How does an antibody grip a surface where oily side chains sit beside charged ones? This largely helical site, on a predicted transcriptional regulator from Bacillales, mixes leucines, isoleucines and a tyrosine with acidic and basic residues. Covering nonpolar groups generally pays, but taking water from a charge costs energy unless another partner replaces it.

Target: MPTLGERIKQLREQNNLTQKKLAEILGFKSVRAAQYIEADQRGLDHLSIIILADYFDVSLDYLVGRSDDPRRH

Starting antibody Fv: VH: QVHLVQSGAEVKEPGSSVTVSCKASGGTFSNAYYSWVRQAPGQGLEWMGGIFVPGGKVTSAQRFQGRVTFTADESTTTVYMDLSSLRSDDTAVYYCARRDFIISYDEDGPQSQIKESWGQGTLVTVSS VL: EIVMTQSPATLSLSSGERATLSCRASRSVDFRLAWYQQKPGQAPRLLIYDASTRETGFSARFAGSGSGTEFTLTISSLQSEDSAIYYCQQYHNIFRGTFGQGTKVEIK

Folding the sequences together gives this model.
Amino acid sequence: MPTLGERIKQLREQNNLTQKKLAEILGFKSVRAAQYIEADQRGLDHLSIIILADYFDVSLDYLVGRSDDPRRH
Amino acid sequence: QVHLVQSGAEVKEPGSSVTVSCKASGGTFSNAYYSWVRQAPGQGLEWMGGIFVPGGKVTSAQRFQGRVTFTADESTTTVYMDLSSLRSDDTAVYYCARRDFIISYDEDGPQSQIKESWGQGTLVTVSS
Amino acid sequence: EIVMTQSPATLSLSSGERATLSCRASRSVDFRLAWYQQKPGQAPRLLIYDASTRETGFSARFAGSGSGTEFTLTISSLQSEDSAIYYCQQYHNIFRGTFGQGTKVEIK
């Protein structure tokens, strides 16, 4: 199962978003924060995880790497 | 505190389009979601959709898909709703609302809060 | 789209009485449920979010409860200023919030 950072990278690329745009979505001032998140070198608070799951329209389990089913129930 | 000021009332012909603006002041655009909600005379609140300004994500209610557009201009801190192909049952007060997602920390870790601001509403009348 | 159904449509009570307003979701929305108060000629005001967290500026007389598909707003001792229409809103997806049809609360 992919990690949180790997899933975020996959979803970002699938949606044609830059790491800078990802940083903007999460309210970070620096693209470096997005780079660290995708590399699993920085965690996310639960609100940021919810924002991403809702932004990409995927289940929380898919996003955090506990399922390979992106569908929301 | 964020304040939302909307454009003035409009009277429109059927088949035309309307743009309602909503200018935000007194805050930042970080993690801000701007939604549009309308209310026909004597009726309840109807969510139309909105825009999450960071990243520009637009969502719309299915019944408005194809005739509503949401945009944001960060340089003027203004969001817009464009509704086309107007008909008489589009007569309503159109509200913009802003929802801020706030994280604060206490002894139990991060806690989320929601703060919300509403514009004054814009009456759009579509002649019958 | 998640459908929100409120009951009753109108609730007429005397000052000091306890009001109980119900909101039902067509699917589970977990705890992602807000209550709004709207007075004539005004924009709605956020009253409660996340099912039970009361917004600053509202009396402790207002209490929200419930989760999943069934939610309740309680006003423990009605005051004249509580006369309004109350709406529930789900935001299971935080970018797609739909409203119930409203409950009008009147003071006799």

All structures and binding outcomes here are computed predictions, not measurements. Heavy and light chain residues carry H: and L:, target residues have no prefix, and numbering is sequential along each chain. Each mutant is made from and compared with the template, the best design so far.

Initially, CDR-H2 lies against Glu24, Ile25 and Tyr55, CDR-H3 reaches Leu47, and CDR-L3 covers Ile51, Asp54 and Tyr55.

What does L:Arg32Ser do to CDR-L1, where the arginine only grazes Ile50?

Result: It is predicted to impair binding. The complex cannot be placed reliably, and so slight an original contact does not explain the loss.

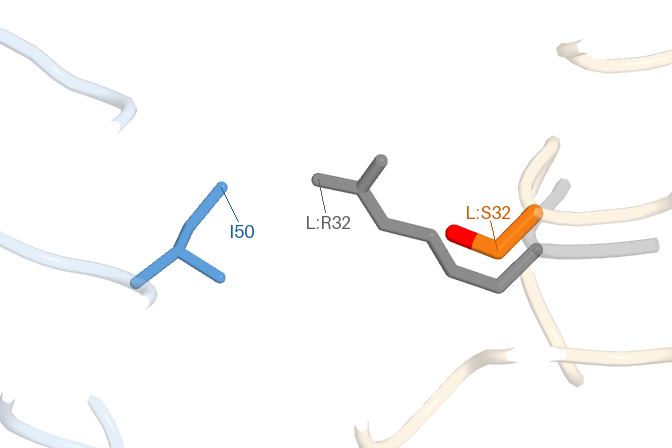
L:Arg32Ser beside Ile50, with the old side chain gray, the new one orange and the target blue. These views use one predicted model apiece and draw its polar contacts as dashes; the discussion ignores those that don't recur across predictions.

Can a bulkier replacement, L:Arg32Tyr, take over that glancing contact with Ile50?

Result: The calculation disfavors this too, again without a dependable structure. Since both small and large neutral residues lose, arginine's charge or reach may matter.

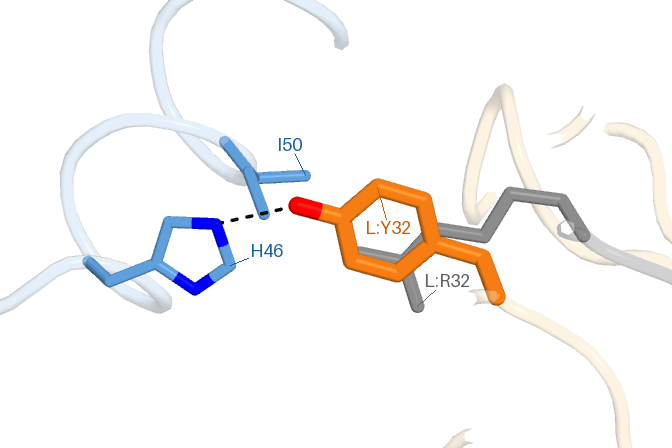
L:Arg32Tyr near His46 and Ile50.

In CDR-H2, H:Phe52 rests against Ile25 and Tyr55. What happens with H:Phe52Leu?

Result: Predicted binding is greatly impaired, and the binding geometry becomes uncertain. Leucine is still hydrophobic, so the ring's size and flat shape probably count.

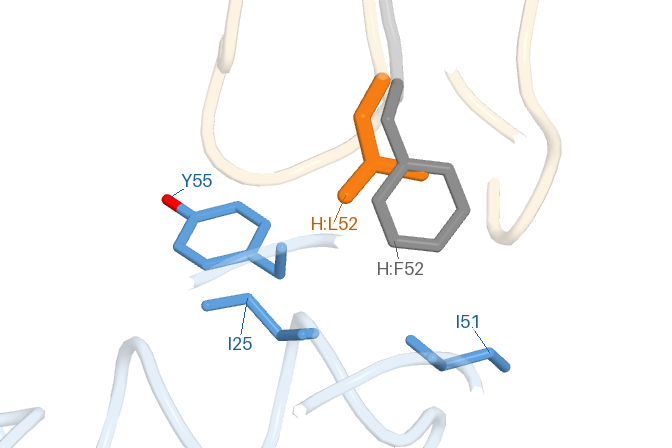
H:Phe52Leu laid onto the template's pose, with Ile25, Ile51 and Tyr55.

L:Phe95 in CDR-L3 lies against Asp54 and Tyr55. How does a positive charge, L:Phe95Arg, fare there?

Result: It is strongly disfavored by the calculation, with no trustworthy arrangement of the complex. A nearby acid apparently cannot compensate for losing the ring.

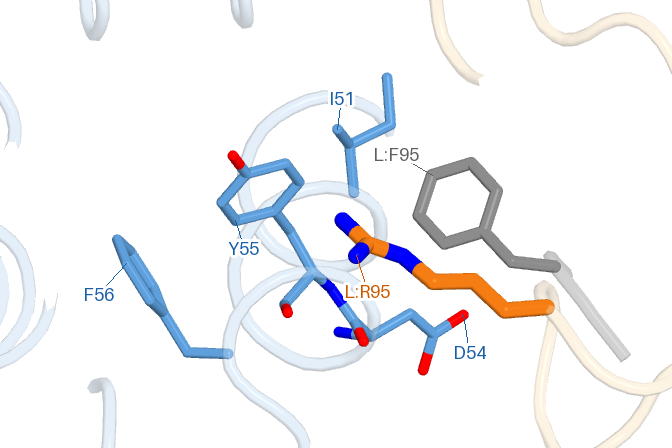
L:Phe95Arg overlaid on the template's pose, near Ile51, Asp54 and Tyr55.

Its neighbor L:Ile94 touches Ile51 and Asp54, hydrogen bonding to the latter through its backbone. What follows from L:Ile94Thr?

Result: This is predicted to improve binding greatly, and the mutant becomes the template. Threonine gives up Ile51 but keeps the backbone bond and adds a side-chain hydrogen bond to Asp54, which also gains a salt bridge with L:Arg32. A compact hydroxyl-bearing residue likely suits this carboxylate better than pure hydrocarbon does.

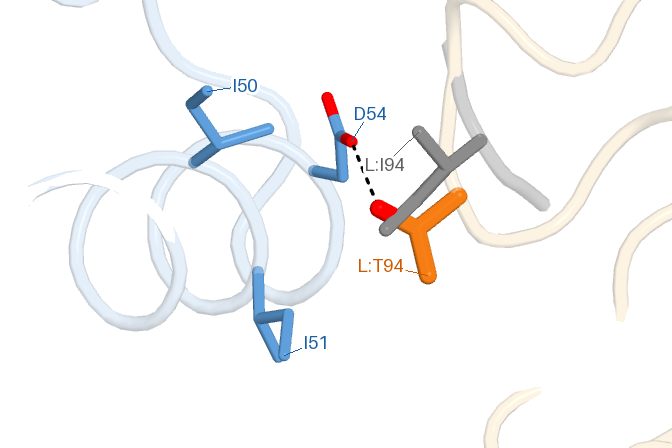
L:Ile94Thr with Ile50, Ile51 and Asp54.

In CDR-H2, H:Pro54 touches Glu24 and Ile25 while its backbone bonds to Tyr55; H:Lys57 lies along Tyr55 and bonds to that residue's backbone. What of H:Pro54Leu together with H:Lys57Trp?

Result: The pair is heavily disfavored by the calculation, leaving no reliable contacts to inspect. Lost loop rigidity or added bulk could be responsible, but the two effects cannot be separated.

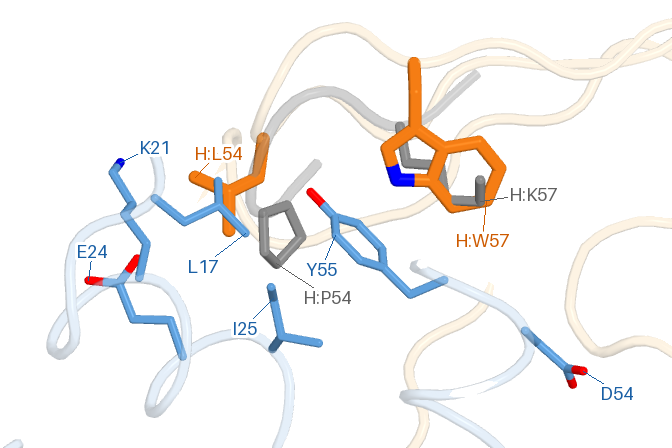
H:Pro54Leu and H:Lys57Trp near Glu24, Ile25 and Tyr55.

H:Ala32 in CDR-H1 makes no consistent target contact. Does H:Ala32Ile matter?

Result: It is predicted to impair binding severely, and the antibody's placement is uncertain. Target contacts offer no explanation, though the larger residue might disturb the antibody's own packing.

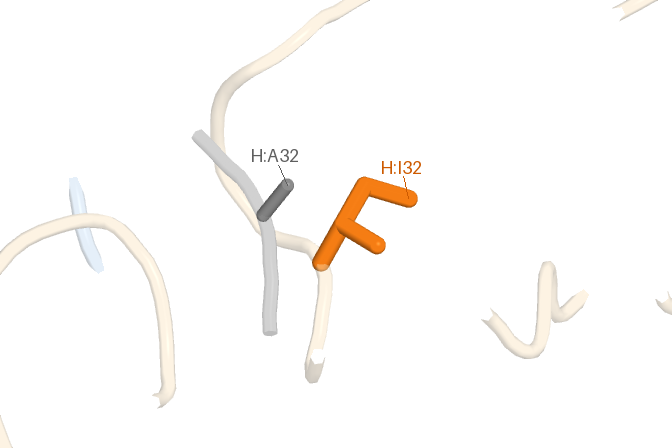
H:Ala32Ile, with no target residue close enough to show.

H:Gly55 in CDR-H2 just brushes Leu17, Lys21 and Tyr55. What does adding a side chain through H:Gly55Val do?

Result: The calculation strongly disfavors it. Valine contacts Lys21, Ile25 and Tyr55, and H:Ile103 reaches Asp45, but the H:Pro54 backbone bond and L:Arg32 salt bridge disappear. Making room for valine may shift the loop and the wider interface.

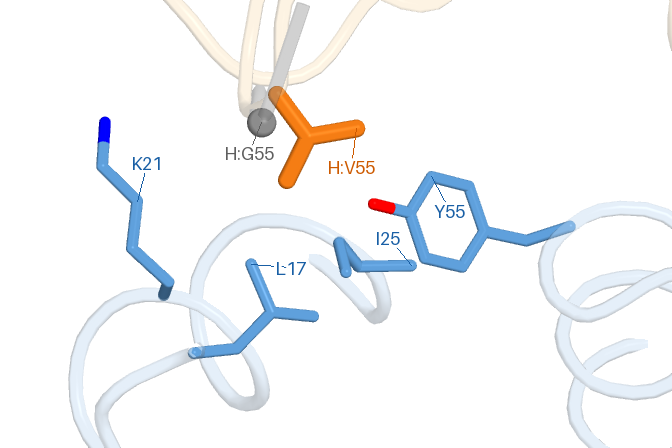
H:Gly55Val among Leu17, Lys21, Ile25 and Tyr55.

What if that glycine takes a flexible side chain, H:Gly55Met, alongside H:Asn31Pro in CDR-H1, where asparagine skims Glu24 and Gly27?

Result: Binding is again predicted to be greatly impaired. The new proline touches Glu24 and methionine meets Lys21, Ile25 and Tyr55, while H:Pro54 loses its packing and backbone bond. This fits a need for glycine at H:55, although H:Pro31 may share the blame.

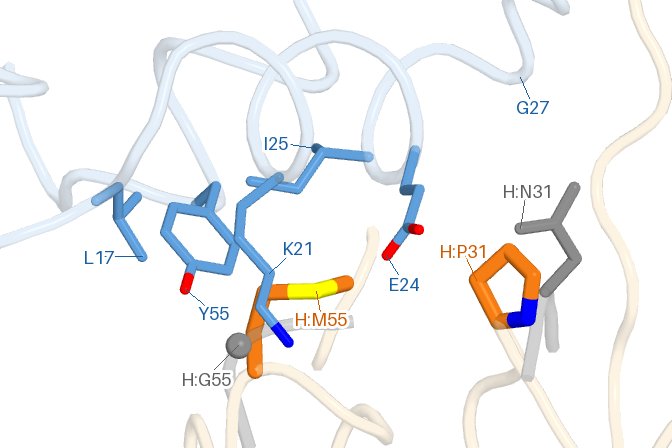
H:Gly55Met and H:Asn31Pro with Lys21, Glu24, Ile25, Gly27 and Tyr55.

How does H:Phe52Thr, small and polar, compare with the ring that covers Ile25 and Tyr55?

Result: It is sharply disfavored by the calculation, and no dependable binding mode emerges. Like leucine, threonine probably cannot fill the ring's space.

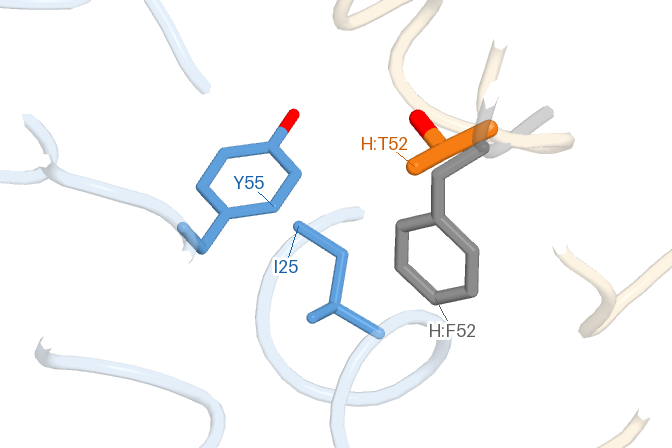
H:Phe52Thr beside Ile25 and Tyr55.

Can a neutral amide, from L:Phe95Asn, replace the ring against Asp54 and Tyr55?

Result: The mutation is predicted to impair binding greatly, leaving the geometry unresolved. Together with the arginine result, this suggests that broad nonpolar packing matters more here than potential hydrogen bonds.

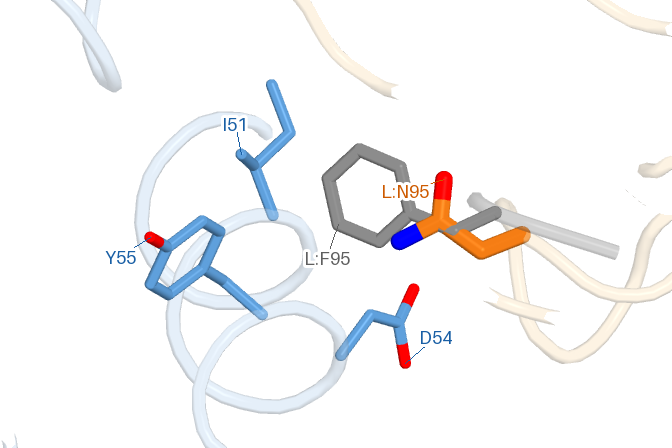
L:Phe95Asn laid onto the template's pose, with Ile51, Asp54 and Tyr55.

L:Thr94 holds Asp54 through both backbone and hydroxyl. What does L:Thr94Arg bring?

Result: The calculation strongly disfavors it. Arginine keeps the backbone bond, forms a salt bridge with Asp54 and touches Ile51. Elsewhere H:Pro110 meets Leu47, and H:Pro54 loses its bond to Tyr55. Accommodating the long side chain may cost more than the salt bridge returns.

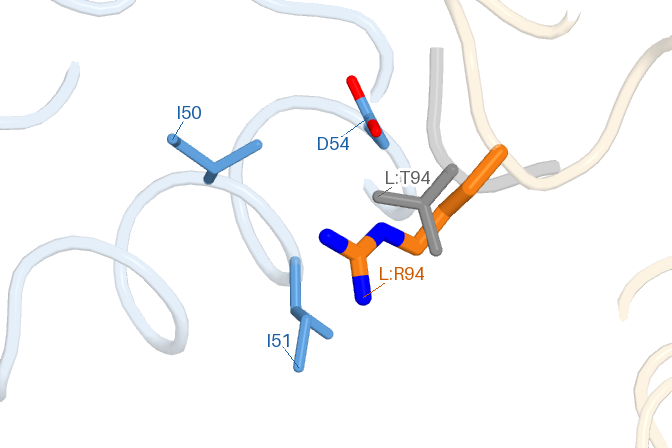
L:Thr94Arg near Ile50, Ile51 and Asp54.

L:Phe31 in CDR-L1 has no lasting contact with the target. What is the effect of L:Phe31Asn?

Result: It is favored by the calculation and joins L:Thr94 in the template. Asparagine makes no lasting contact either, and the L:Arg32 salt bridge to Asp54 is lost, so the contacts leave this gain unexplained.

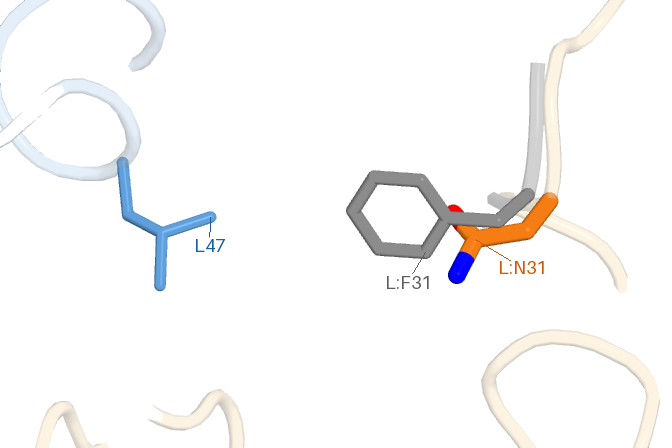
L:Phe31Asn with Leu47.

In CDR-L3, L:Thr94 bonds to Asp54 and L:Phe95 covers Asp54 and Tyr55. How does L:Thr94Lys combined with L:Phe95Tyr fare?

Result: Predicted binding is severely impaired, with no reliable structure. Lysine may share arginine's drawback at L:94, but tyrosine is not tested alone, so its part is unknown.

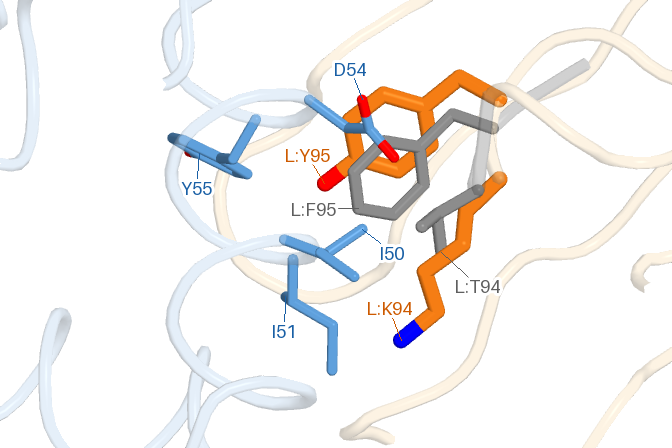
L:Thr94Lys and L:Phe95Tyr overlaid on the template's pose, near Ile50, Ile51, Asp54 and Tyr55.

H:Asn31 lightly touches Glu24 and Gly27, while H:Ile103 in CDR-H3 leans on Leu47. What comes of H:Asn31Arg plus H:Ile103Thr?

Result: The pair is predicted to improve binding, and both enter the template. Arginine lies across Leu26, Gly27 and Ile51, hydrogen bonding to Ser48 and the Leu26 backbone. Threonine touches and hydrogen bonds to Asp45, which H:Tyr105 releases. H:Phe101 picks up Leu47, H:Phe52 gains Ile51, and the backbone bond to Tyr55 passes from H:Pro54 to H:Gly55. Better matching of polar groups plausibly helps, though neither mutation can be credited alone.

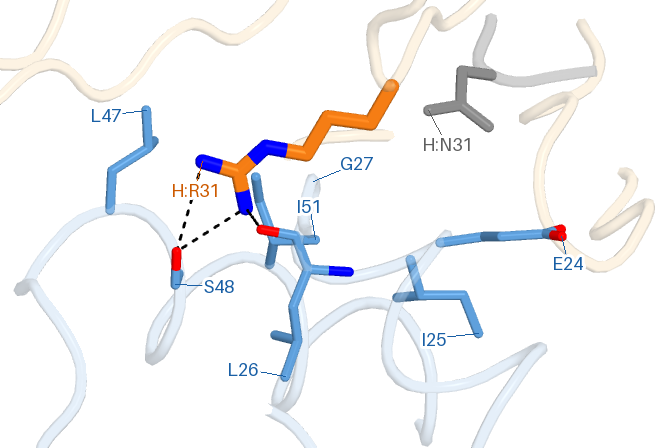
H:Asn31Arg near Leu26, Gly27, Ser48 and Ile51.

H:Pro110 in CDR-H3 sits against Asp45. What happens when H:Pro110Lys puts a positive charge there?

Result: The mutant is strongly disfavored by the calculation. Lysine touches Asp45 without forming a salt bridge, H:Arg31 loses its bond to Leu26, and H:Ser112 leaves Leu47. Proline may hold the loop in a shape that supports those contacts.

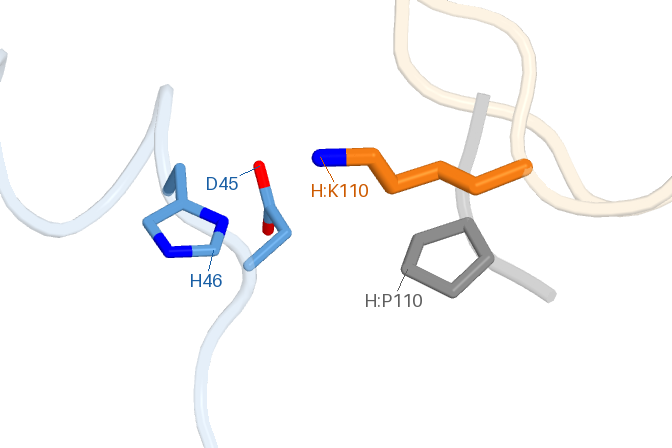
H:Pro110Lys beside Asp45 and His46.

H:Val58 in CDR-H2 does not consistently reach the target. What does H:Val58Ile change?

Result: Predicted binding is essentially unchanged, and the template keeps valine. Isoleucine also lacks a steady contact, which may be why its extra carbon is tolerated.

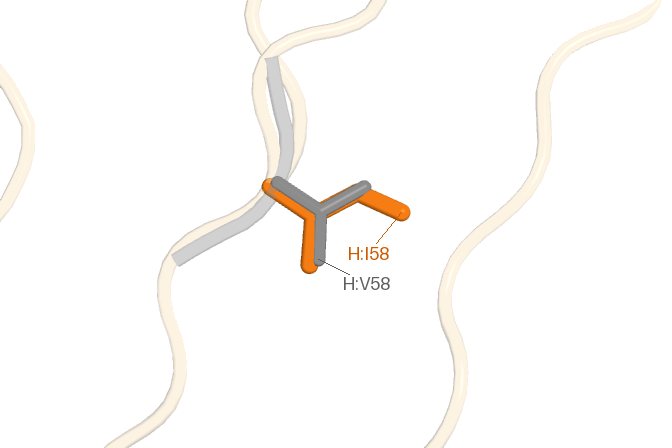
H:Val58Ile, with no target residue near enough to draw.

Which design comes out best? It carries L:Ile94Thr, L:Phe31Asn, H:Asn31Arg and H:Ile103Thr. Its interface is confidently modelled, and it is predicted to bind far better than the start.

Final design: VH: QVHLVQSGAEVKEPGSSVTVSCKASGGTFSRAYYSWVRQAPGQGLEWMGGIFVPGGKVTSAQRFQGRVTFTADESTTTVYMDLSSLRSDDTAVYYCARRDFITSYDEDGPQSQIKESWGQGTLVTVSS VL: EIVMTQSPATLSLSSGERATLSCRASRSVDNRLAWYQQKPGQAPRLLIYDASTRETGFSARFAGSGSGTEFTLTISSLQSEDSAIYYCQQYHNTFRGTFGQGTKVEIK

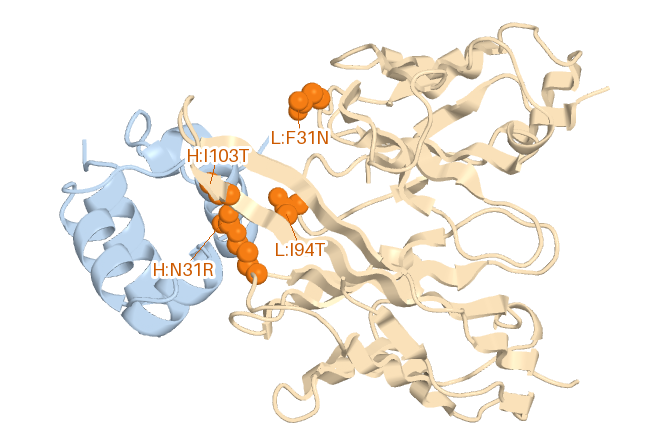
The final complex, with the target pale blue, the binder pale orange and the side chains that differ from the start as orange spheres.

What does this target want from a binder? The predictions favor phenylalanine at H:52 and L:95, both against Tyr55, with H:52 also covering Ile25 and Ile51. Around them, they favor keeping H:Pro54, H:Gly55 and H:Lys57 in CDR-H2. In CDR-H3, H:Phe101 and H:Ser112 cover Leu47, and H:Pro110 meets Asp45.

At the aspartates, the predictions favor short hydrogen-bond donors: threonine at L:94 for Asp54, and threonine at H:103 for Asp45. The latter is supported only together with arginine at H:31, which reaches Leu26 and Ser48. At the edge, they prefer asparagine at L:31 and arginine at L:32, for reasons the contacts do not settle.

The predictions argue against removing either central ring, enlarging H:Gly55 or H:Ala32, and placing long positive side chains at L:94, L:95 or H:110 merely because an acid is nearby. On this surface, an added contact seems to help only when the surrounding loops can accommodate it.